# Mutations at the interface of a minibinder designed against NifU

## The starting design

The starting design is an 82-residue, mostly helical minibinder directed against the nitrogen fixation protein NifU from Lactobacillales. All structures are models, and every effect on binding comes from a computed assessment of the interface rather than a measurement.

Target sequence: MRSKRLEMLYKTLIKEHSNNPSNKKSLADATGEIELFNPSCGDLIVVQFKLDGDILTEVCFEGQGCAISMASASMMSELMQGKTLNEVNNLIETFYQLVQGNEDIDTESLKDAVYLEGVSKFPTRIRCATLSWHALEQGLEEYE

Starting binder sequence: QEYYESRRKFGMSVLEVFPIWAGALNNEQIVELYEALVRAEEEAETEEEFYEGLERVFLRFKNPEPIARGRALIARHRAAQQ

This is the structural model for those sequences.
Amino acid sequence: MRSKRLEMLYKTLIKEHSNNPSNKKSLADATGEIELFNPSCGDLIVVQFKLDGDILTEVCFEGQGCAISMASASMMSELMQGKTLNEVNNLIETFYQLVQGNEDIDTESLKDAVYLEGVSKFPTRIRCATLSWHALEQGLEEYE
Amino acid sequence: QEYYESRRKFGMSVLEVFPIWAGALNNEQIVELYEALVRAEEEAETEEEFYEGLERVFLRFKNPEPIARGRALIARHRAAQQ
């Protein structure tokens, strides 16, 4: 059970990231782009990225939706800058385990995104939290 | 169906369309807008048919200011077609 203090910090970070999102912009000459729409919440996201070899040099997004989906996209975009594709895949898998309520994971690697753990109790919120991560994952899978 | 993925068939981006409706539609209407946009794009064989379908989608929501901005967006794209 999460403490009341930790729950208040979670709400604060969600609000802060949703109101002042990191990397919410369009990329010129993006390597890849993926549009996903979550009909459960009405969330729309377009994730764009640039690759230099196997390094994800930029990750940006545009979109609109609930505070959870927008804050998660902001947190994801900050986390993934400059990561190798192997690191990105590991972080995506770690995040999926976090929001599904799995306990034996490396939460330190997720930085601010660790605070989205609370969505695991609400299936609709899980879909909101994962939207941008899934978009990035699909975009990278389509790139060869 | 957890998420909808879409490939754009014509040159108008959802990034140009959805901000017009920011704050004007509730979540149910946003889902309706997205589904109607996807259908309009799938049904169109030409860009002009797409623009006509897009305008019909905008009119369904009966919000005068977003409708006017949507028509202006369409007009800009028509002008760019040369």

A short strand near the binder's N-terminus lies along a target strand, with a backbone hydrogen bond between binder Y4 and target F37. Just before it, binder Y3 sits among target L36, N38, R127, L131 and H134, hydrogen bonding to T130 and the backbone of R127 and L131.

Binder helices cover the neighboring target sheet. From the first helix, V14 contacts target E35 and L44, L15 contacts target V46 and E62, and F18 contacts target L44 and Q64. From the second, I30, V31 and Y34 gather around target F37. Target E35 also forms a hydrogen bond with binder Y34 and a salt bridge with binder R8. All mutations below are in the binder.

## Trial 1: N26T/I30V

The N26T/I30V variant is predicted to bind worse than the starting design. Loop residue N26 has no stable target contact, whereas I30 rests against target F37 and G42. The shorter valine may cover this patch less well, but the variant cannot be placed reliably and neither mutation is tested alone. The starting design is retained.

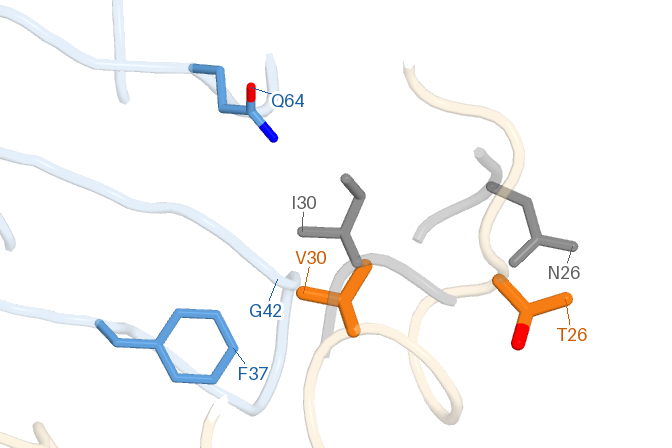
N26T/I30V near target F37, G42 and Q64, with old side chains in gray, new ones in orange and target residues in blue. Only one of the repeated predictions is pictured each time, with dashes for its possible hydrogen bonds; the discussion ignores those that don't recur across predictions.

## Trial 2: E2Q/E5D

With E2Q/E5D, predicted affinity is essentially unchanged. Binder Q2 lies against target R127 as the glutamate does, suggesting that this contact needs no negative charge. On the binder strand, D5 keeps the contact with target L36 and the hydrogen bond to Q138, and still places an acid near target E142. Neither mutation is kept.

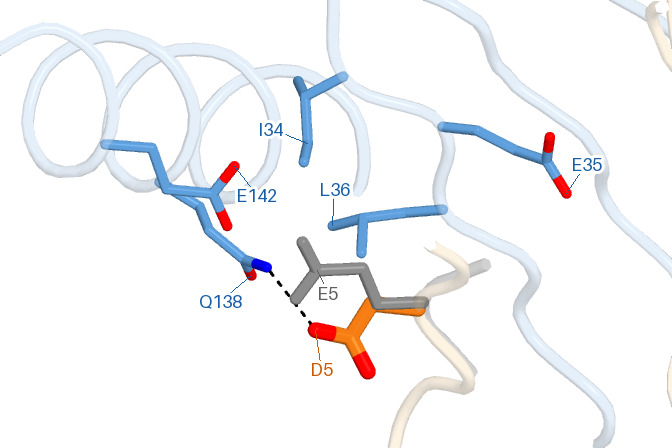
E5D beside target L36, Q138 and E142.

## Trial 3: Y3L/F18L

Y3L/F18L is predicted to weaken binding. It removes the aromatic ring lodged between the target's strand and helix at binder position 3, and the ring over target L44 and Q64 at position 18. Leucine offers less flat surface and lacks tyrosine's hydroxyl. Either loss could matter, but there is no dependable model of the complex to distinguish them, and the pair is dropped.

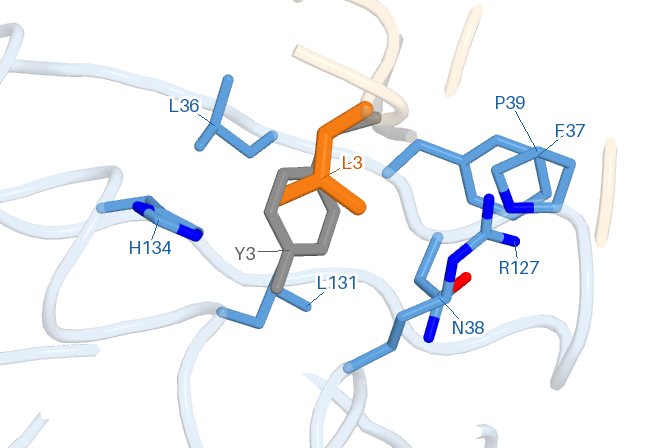
Y3L among target L36, N38, R127, L131 and H134.

## Trial 4: E2K/L15V

The E2K/L15V variant is predicted to bind about as well as the starting design. Binder K2 leaves target R127, possibly through charge repulsion, and only grazes F37 and P39. Binder V15 still reaches target V46 and E62, so a smaller aliphatic side chain appears tolerated. Binder Y3 also loses its hydrogen bond to the backbone of target L131. The starting design stays in place.

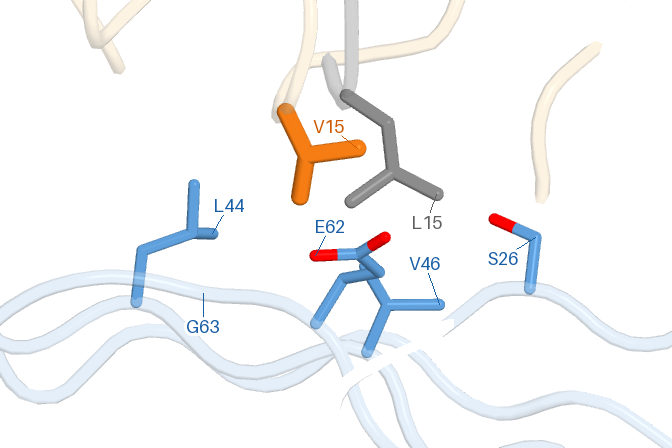
L15V facing target L44, V46, E62 and G63.

## Trial 5: E5P/A22Q

Predicted affinity increases with E5P/A22Q. Proline gives up the hydrogen bond to target Q138 and makes only light contact with E35, L36 and Q138, but it removes a negative charge near target E142. In the first helix, Q22 reaches target Q64, whereas alanine has no persistent contact. Binder S6 also comes against target E35.

Reduced repulsion and added contact are both plausible contributors, and the trial does not separate them. This variant becomes the best design so far.

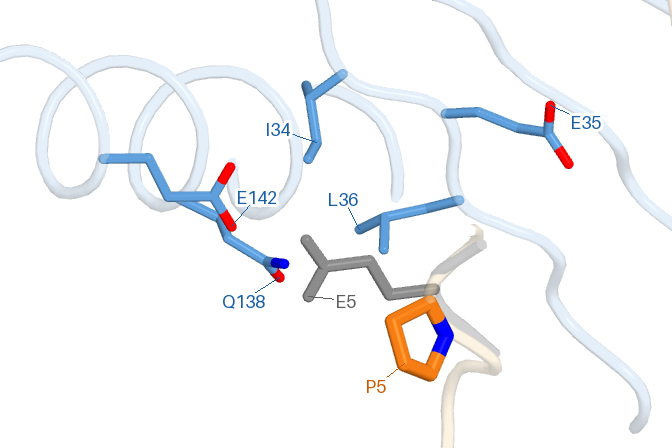
E5P near target E35, L36, Q138 and E142.

## Trial 6: F18Y/P19R

Added to the E5P/A22Q design, F18Y/P19R is predicted to diminish binding greatly. Both positions lie in the first helix, where F18 covers target L44 and Q64 and P19 just brushes Q64. The mutations add a hydroxyl and replace a compact, rigid residue with a long cationic one. No reliable arrangement emerges, so contacts cannot explain the loss. The pair is not adopted here.

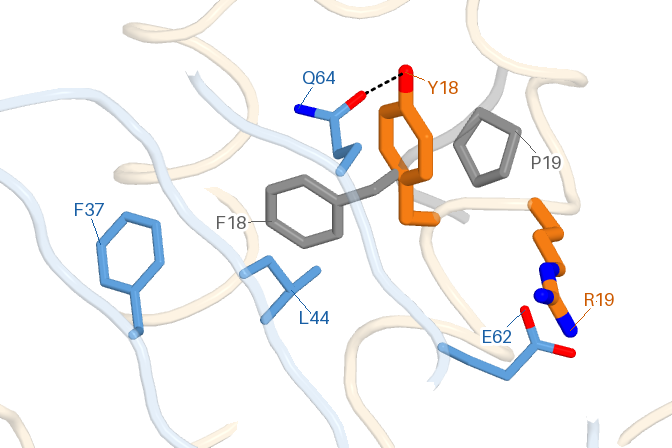
F18Y/P19R with target F37, L44, E62 and Q64.

## Trial 7: E2L/F18Y

The E2L/F18Y variant is predicted to bind far worse than the best design so far. In that design, binder E2 forms a salt bridge with target R127, which leucine cannot make. Binder Y18 brings a hydroxyl toward target L44 and Q64, which could be costly if it finds no partner. Both explanations are tentative because the variant's placement is uncertain, and it is set aside.

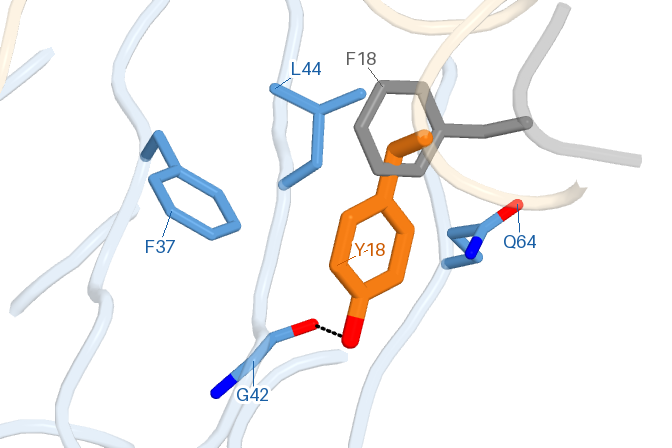
F18Y beside target F37, G42, L44 and Q64.

## Trial 8: P19R/I67R

Predicted affinity decreases sharply with P19R/I67R. Binder P19 has only a glancing contact with target Q64, and I67, in the fourth helix, has no lasting target contact. Replacing a hydrophobic residue with a charged one might disturb the binder's own packing, but without a trustworthy bound model the cause stays open. The variant is discarded.

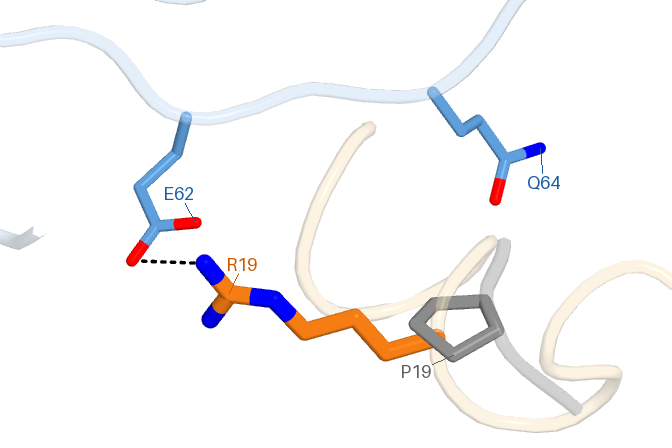
P19R near target E62 and Q64.

## Trial 9: P19R/N27Q

P19R/N27Q is predicted to weaken binding substantially. In the second helix, N27 hydrogen bonds to the backbone of target C41, and glutamine's extra methylene could misalign that bond. The complex is too uncertain to confirm this. The arginine, shared with trials 6 and 8, may also be poorly accommodated in this background. E5P/A22Q remains the best design so far.

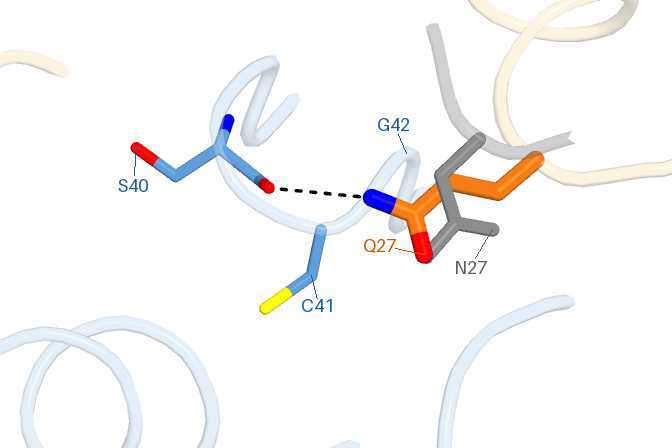
N27Q beside target S40, C41 and G42.

## Trial 10: P66A/R69E

The P66A/R69E variant is predicted to bind much worse. Both positions are in the fourth helix, neither consistently touches the target, and the variant has no well-defined binding mode. Interface contacts do not explain the result, although an indirect effect on the binder's fold or charge is possible. Neither mutation is carried forward.

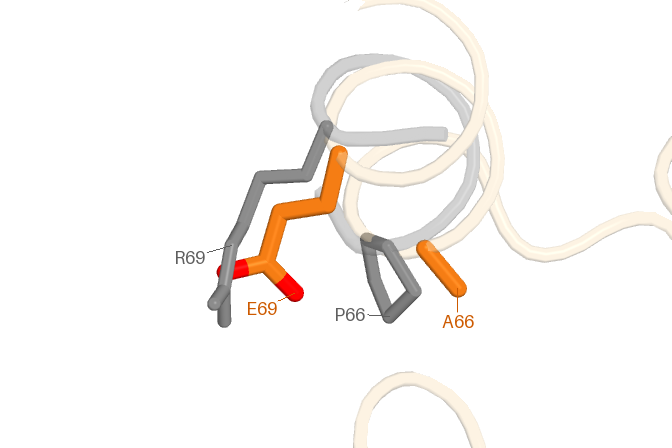
P66A/R69E on the binder, with no target residue close enough to be drawn.

## Trial 11: V14K/I30R

V14K/I30R is predicted to strengthen binding. In the first helix, K14 gives up valine's contact with target L44 but stays against E35 and forms a salt bridge with it. In the second, R30 leaves target F37 and hydrogen bonds to the backbone of G42. Both long, basic side chains thus find polar partners, which may account for the gain.

The surrounding interface also adjusts. Binder R7 pairs with target E142, and binder L15 extends onto target L44 and G63. The binder loses the S6 contact and R8 salt bridge with target E35, along with the N27 hydrogen bond to target C41. Both mutations are carried forward with E5P/A22Q.

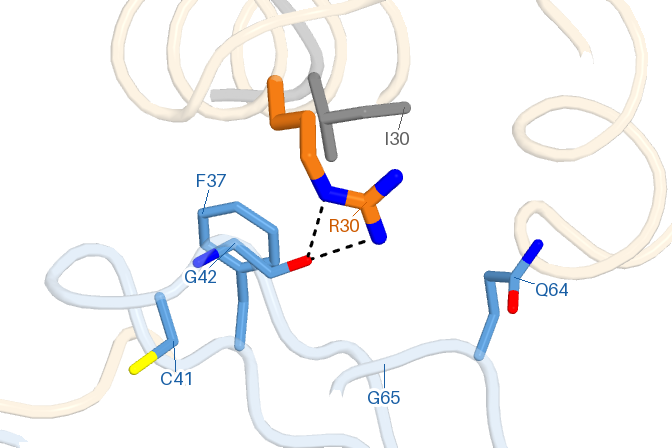
I30R near target F37, C41 and G42.

## Trial 12: Q1E/Y3T

Q1E/Y3T produces a large decrease in predicted affinity. Binder Q1 only skims target S40 and R127, and E1 has no stable contact. Binder T3 loses the tyrosine's whole site between strand and helix, merely grazing target A30 as the binder shifts position.

Binder Y4 also loses its backbone pairing with target F37 and its packing against F37 and P39. New contacts from binder R7 to target E33 and binder Y34 to target E35 evidently do not compensate. This suggests that Y3 anchors the adjoining strand, although its mutation is not isolated. The pair is rejected.

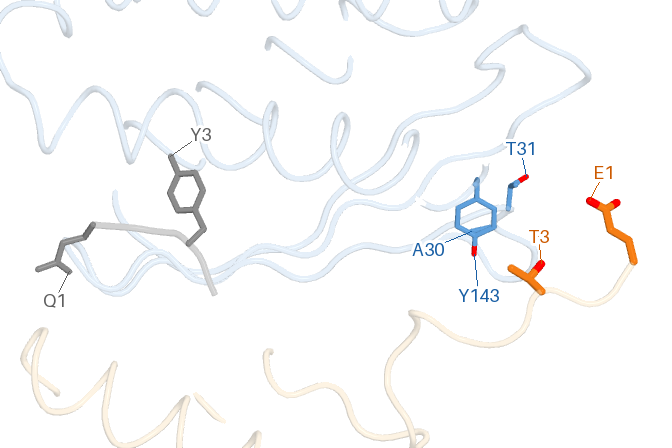
Q1E/Y3T with target A30, T31 and Y143, the earlier binder superimposed on the variant's pose.

## Trial 13: E2T/P19T

E2T/P19T leaves predicted affinity about level. Binder T2 lies against target R127, whereas E2 in the best design so far only brushes target P39. Binder T19, like proline, scarcely reaches target Q64. Both positions seem to accept a small polar residue without clear benefit, and neither mutation is retained.

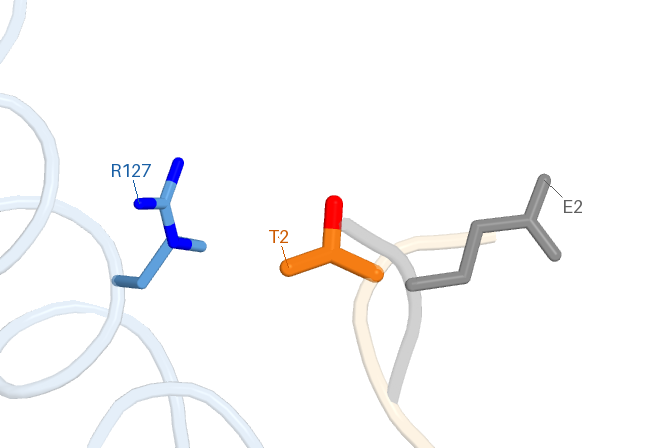
E2T beside target R127.

## Trial 14: Y3A/Y34K

Y3A/Y34K is predicted to diminish binding severely. Alanine cannot fill the Y3 site or reproduce its hydrogen bonds to the backbone of target R127 and L131. In the second helix, Y34 covers target F37 and L44 while hydrogen bonding to E35. Lysine could in principle pair with that acid, but would probably replace the ring's packing poorly. The variant cannot be positioned with confidence and is not kept.

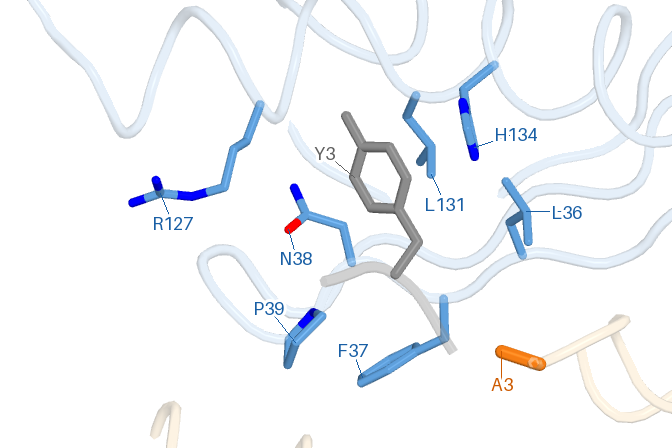
Y3A among target L36, N38, R127, L131 and H134, with the variant superimposed on the earlier design's pose.

## Trial 15: F18Y/P19R

Added to the design that now carries V14K/I30R, F18Y/P19R is predicted to boost binding greatly. Binder Y18 keeps the phenylalanine's contacts with target F37 and L44, adds Q64, and hydrogen bonds to the backbone of G42. Where proline hardly meets the target, R19 lies along target Q64, forms a salt bridge with E62 and hydrogen bonds to the backbone of G63. These gains apparently outweigh its proximity to the positive charge of target K24.

Binder S6 and Q22 regain contact with target E35 and Q64, respectively. Binder N27 exchanges contact with target C41 for a hydrogen bond to the backbone of P39, and binder R30 releases target G42.

The same pair is strongly unfavorable in trial 6, and the two backgrounds differ only by V14K/I30R. Those mutations may seat the first helix so that the new polar groups can reach partners, although this mechanism is an inference. F18Y/P19R is carried forward.

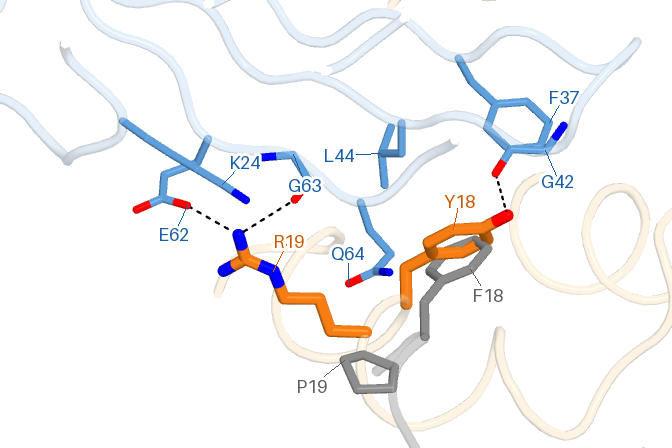
F18Y/P19R with target K24, F37, G42, L44, E62, G63 and Q64.

## Trial 16: Q1Y/Y34L

The Q1Y/Y34L variant is predicted to bind far worse. Binder Q1 hydrogen bonds to target R127 through its backbone, which tyrosine could also do. Leucine at position 34 removes both the hydrogen bond to target E35 and the ring over F37 and L44. That makes Y34L the likelier cause, but no dependable complex is available to check, and the pair is dropped.

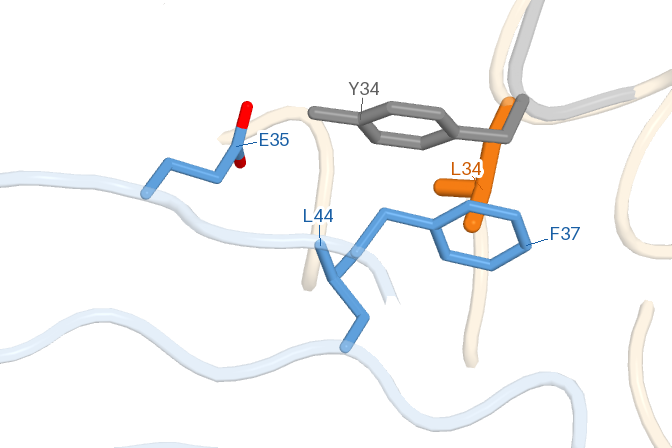
Y34L near target E35, F37 and L44, with the variant superimposed on the earlier design's pose.

## The final design

The best design overall is that of trial 15, E5P/V14K/F18Y/P19R/A22Q/I30R. It is predicted to bind far better than the starting design, and its interface is modelled with confidence.

Final binder sequence: QEYYPSRRKFGMSKLEVYRIWQGALNNEQRVELYEALVRAEEEAETEEEFYEGLERVFLRFKNPEPIARGRALIARHRAAQQ

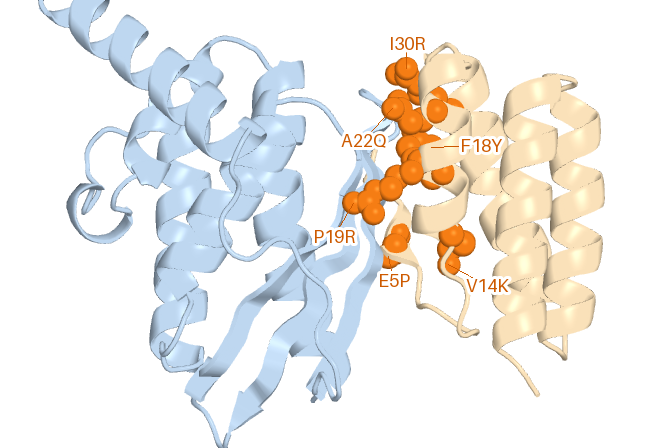
The final complex, with the target in pale blue, the binder in pale orange and side chains that differ from the start as orange spheres.

## What this target wants from a binder

The predictions favor a short binder strand paired with target E35 and F37, supported by tyrosines that both pack and hydrogen bond. Binder Y3 fills the site between the target's strand and helix, while Y18 and Y34 cover target F37 and L44. Binder Y4 and V31 add nonpolar contact with target F37 and P39, and an aliphatic residue at position 15 covers target V46.

Around this core, the models favor basic side chains facing the sheet's acids, with binder K14 at target E35 and binder R19 at target E62. They also favor an uncharged proline at position 5 together with a glutamine at 22 that reaches target Q64. These preferences emerge in pairs and can depend on context, since Y18 and R19 are predicted to help only once K14 and R30 are present.

Binder position 2 is comparatively permissive, accepting glutamine, lysine or threonine. The predictions argue against replacing Y3 or Y34 with nonaromatic residues and, more tentatively, against an acid near target E142. They also caution against treating the fourth helix as freely mutable, even at positions that make no stable contact with the target.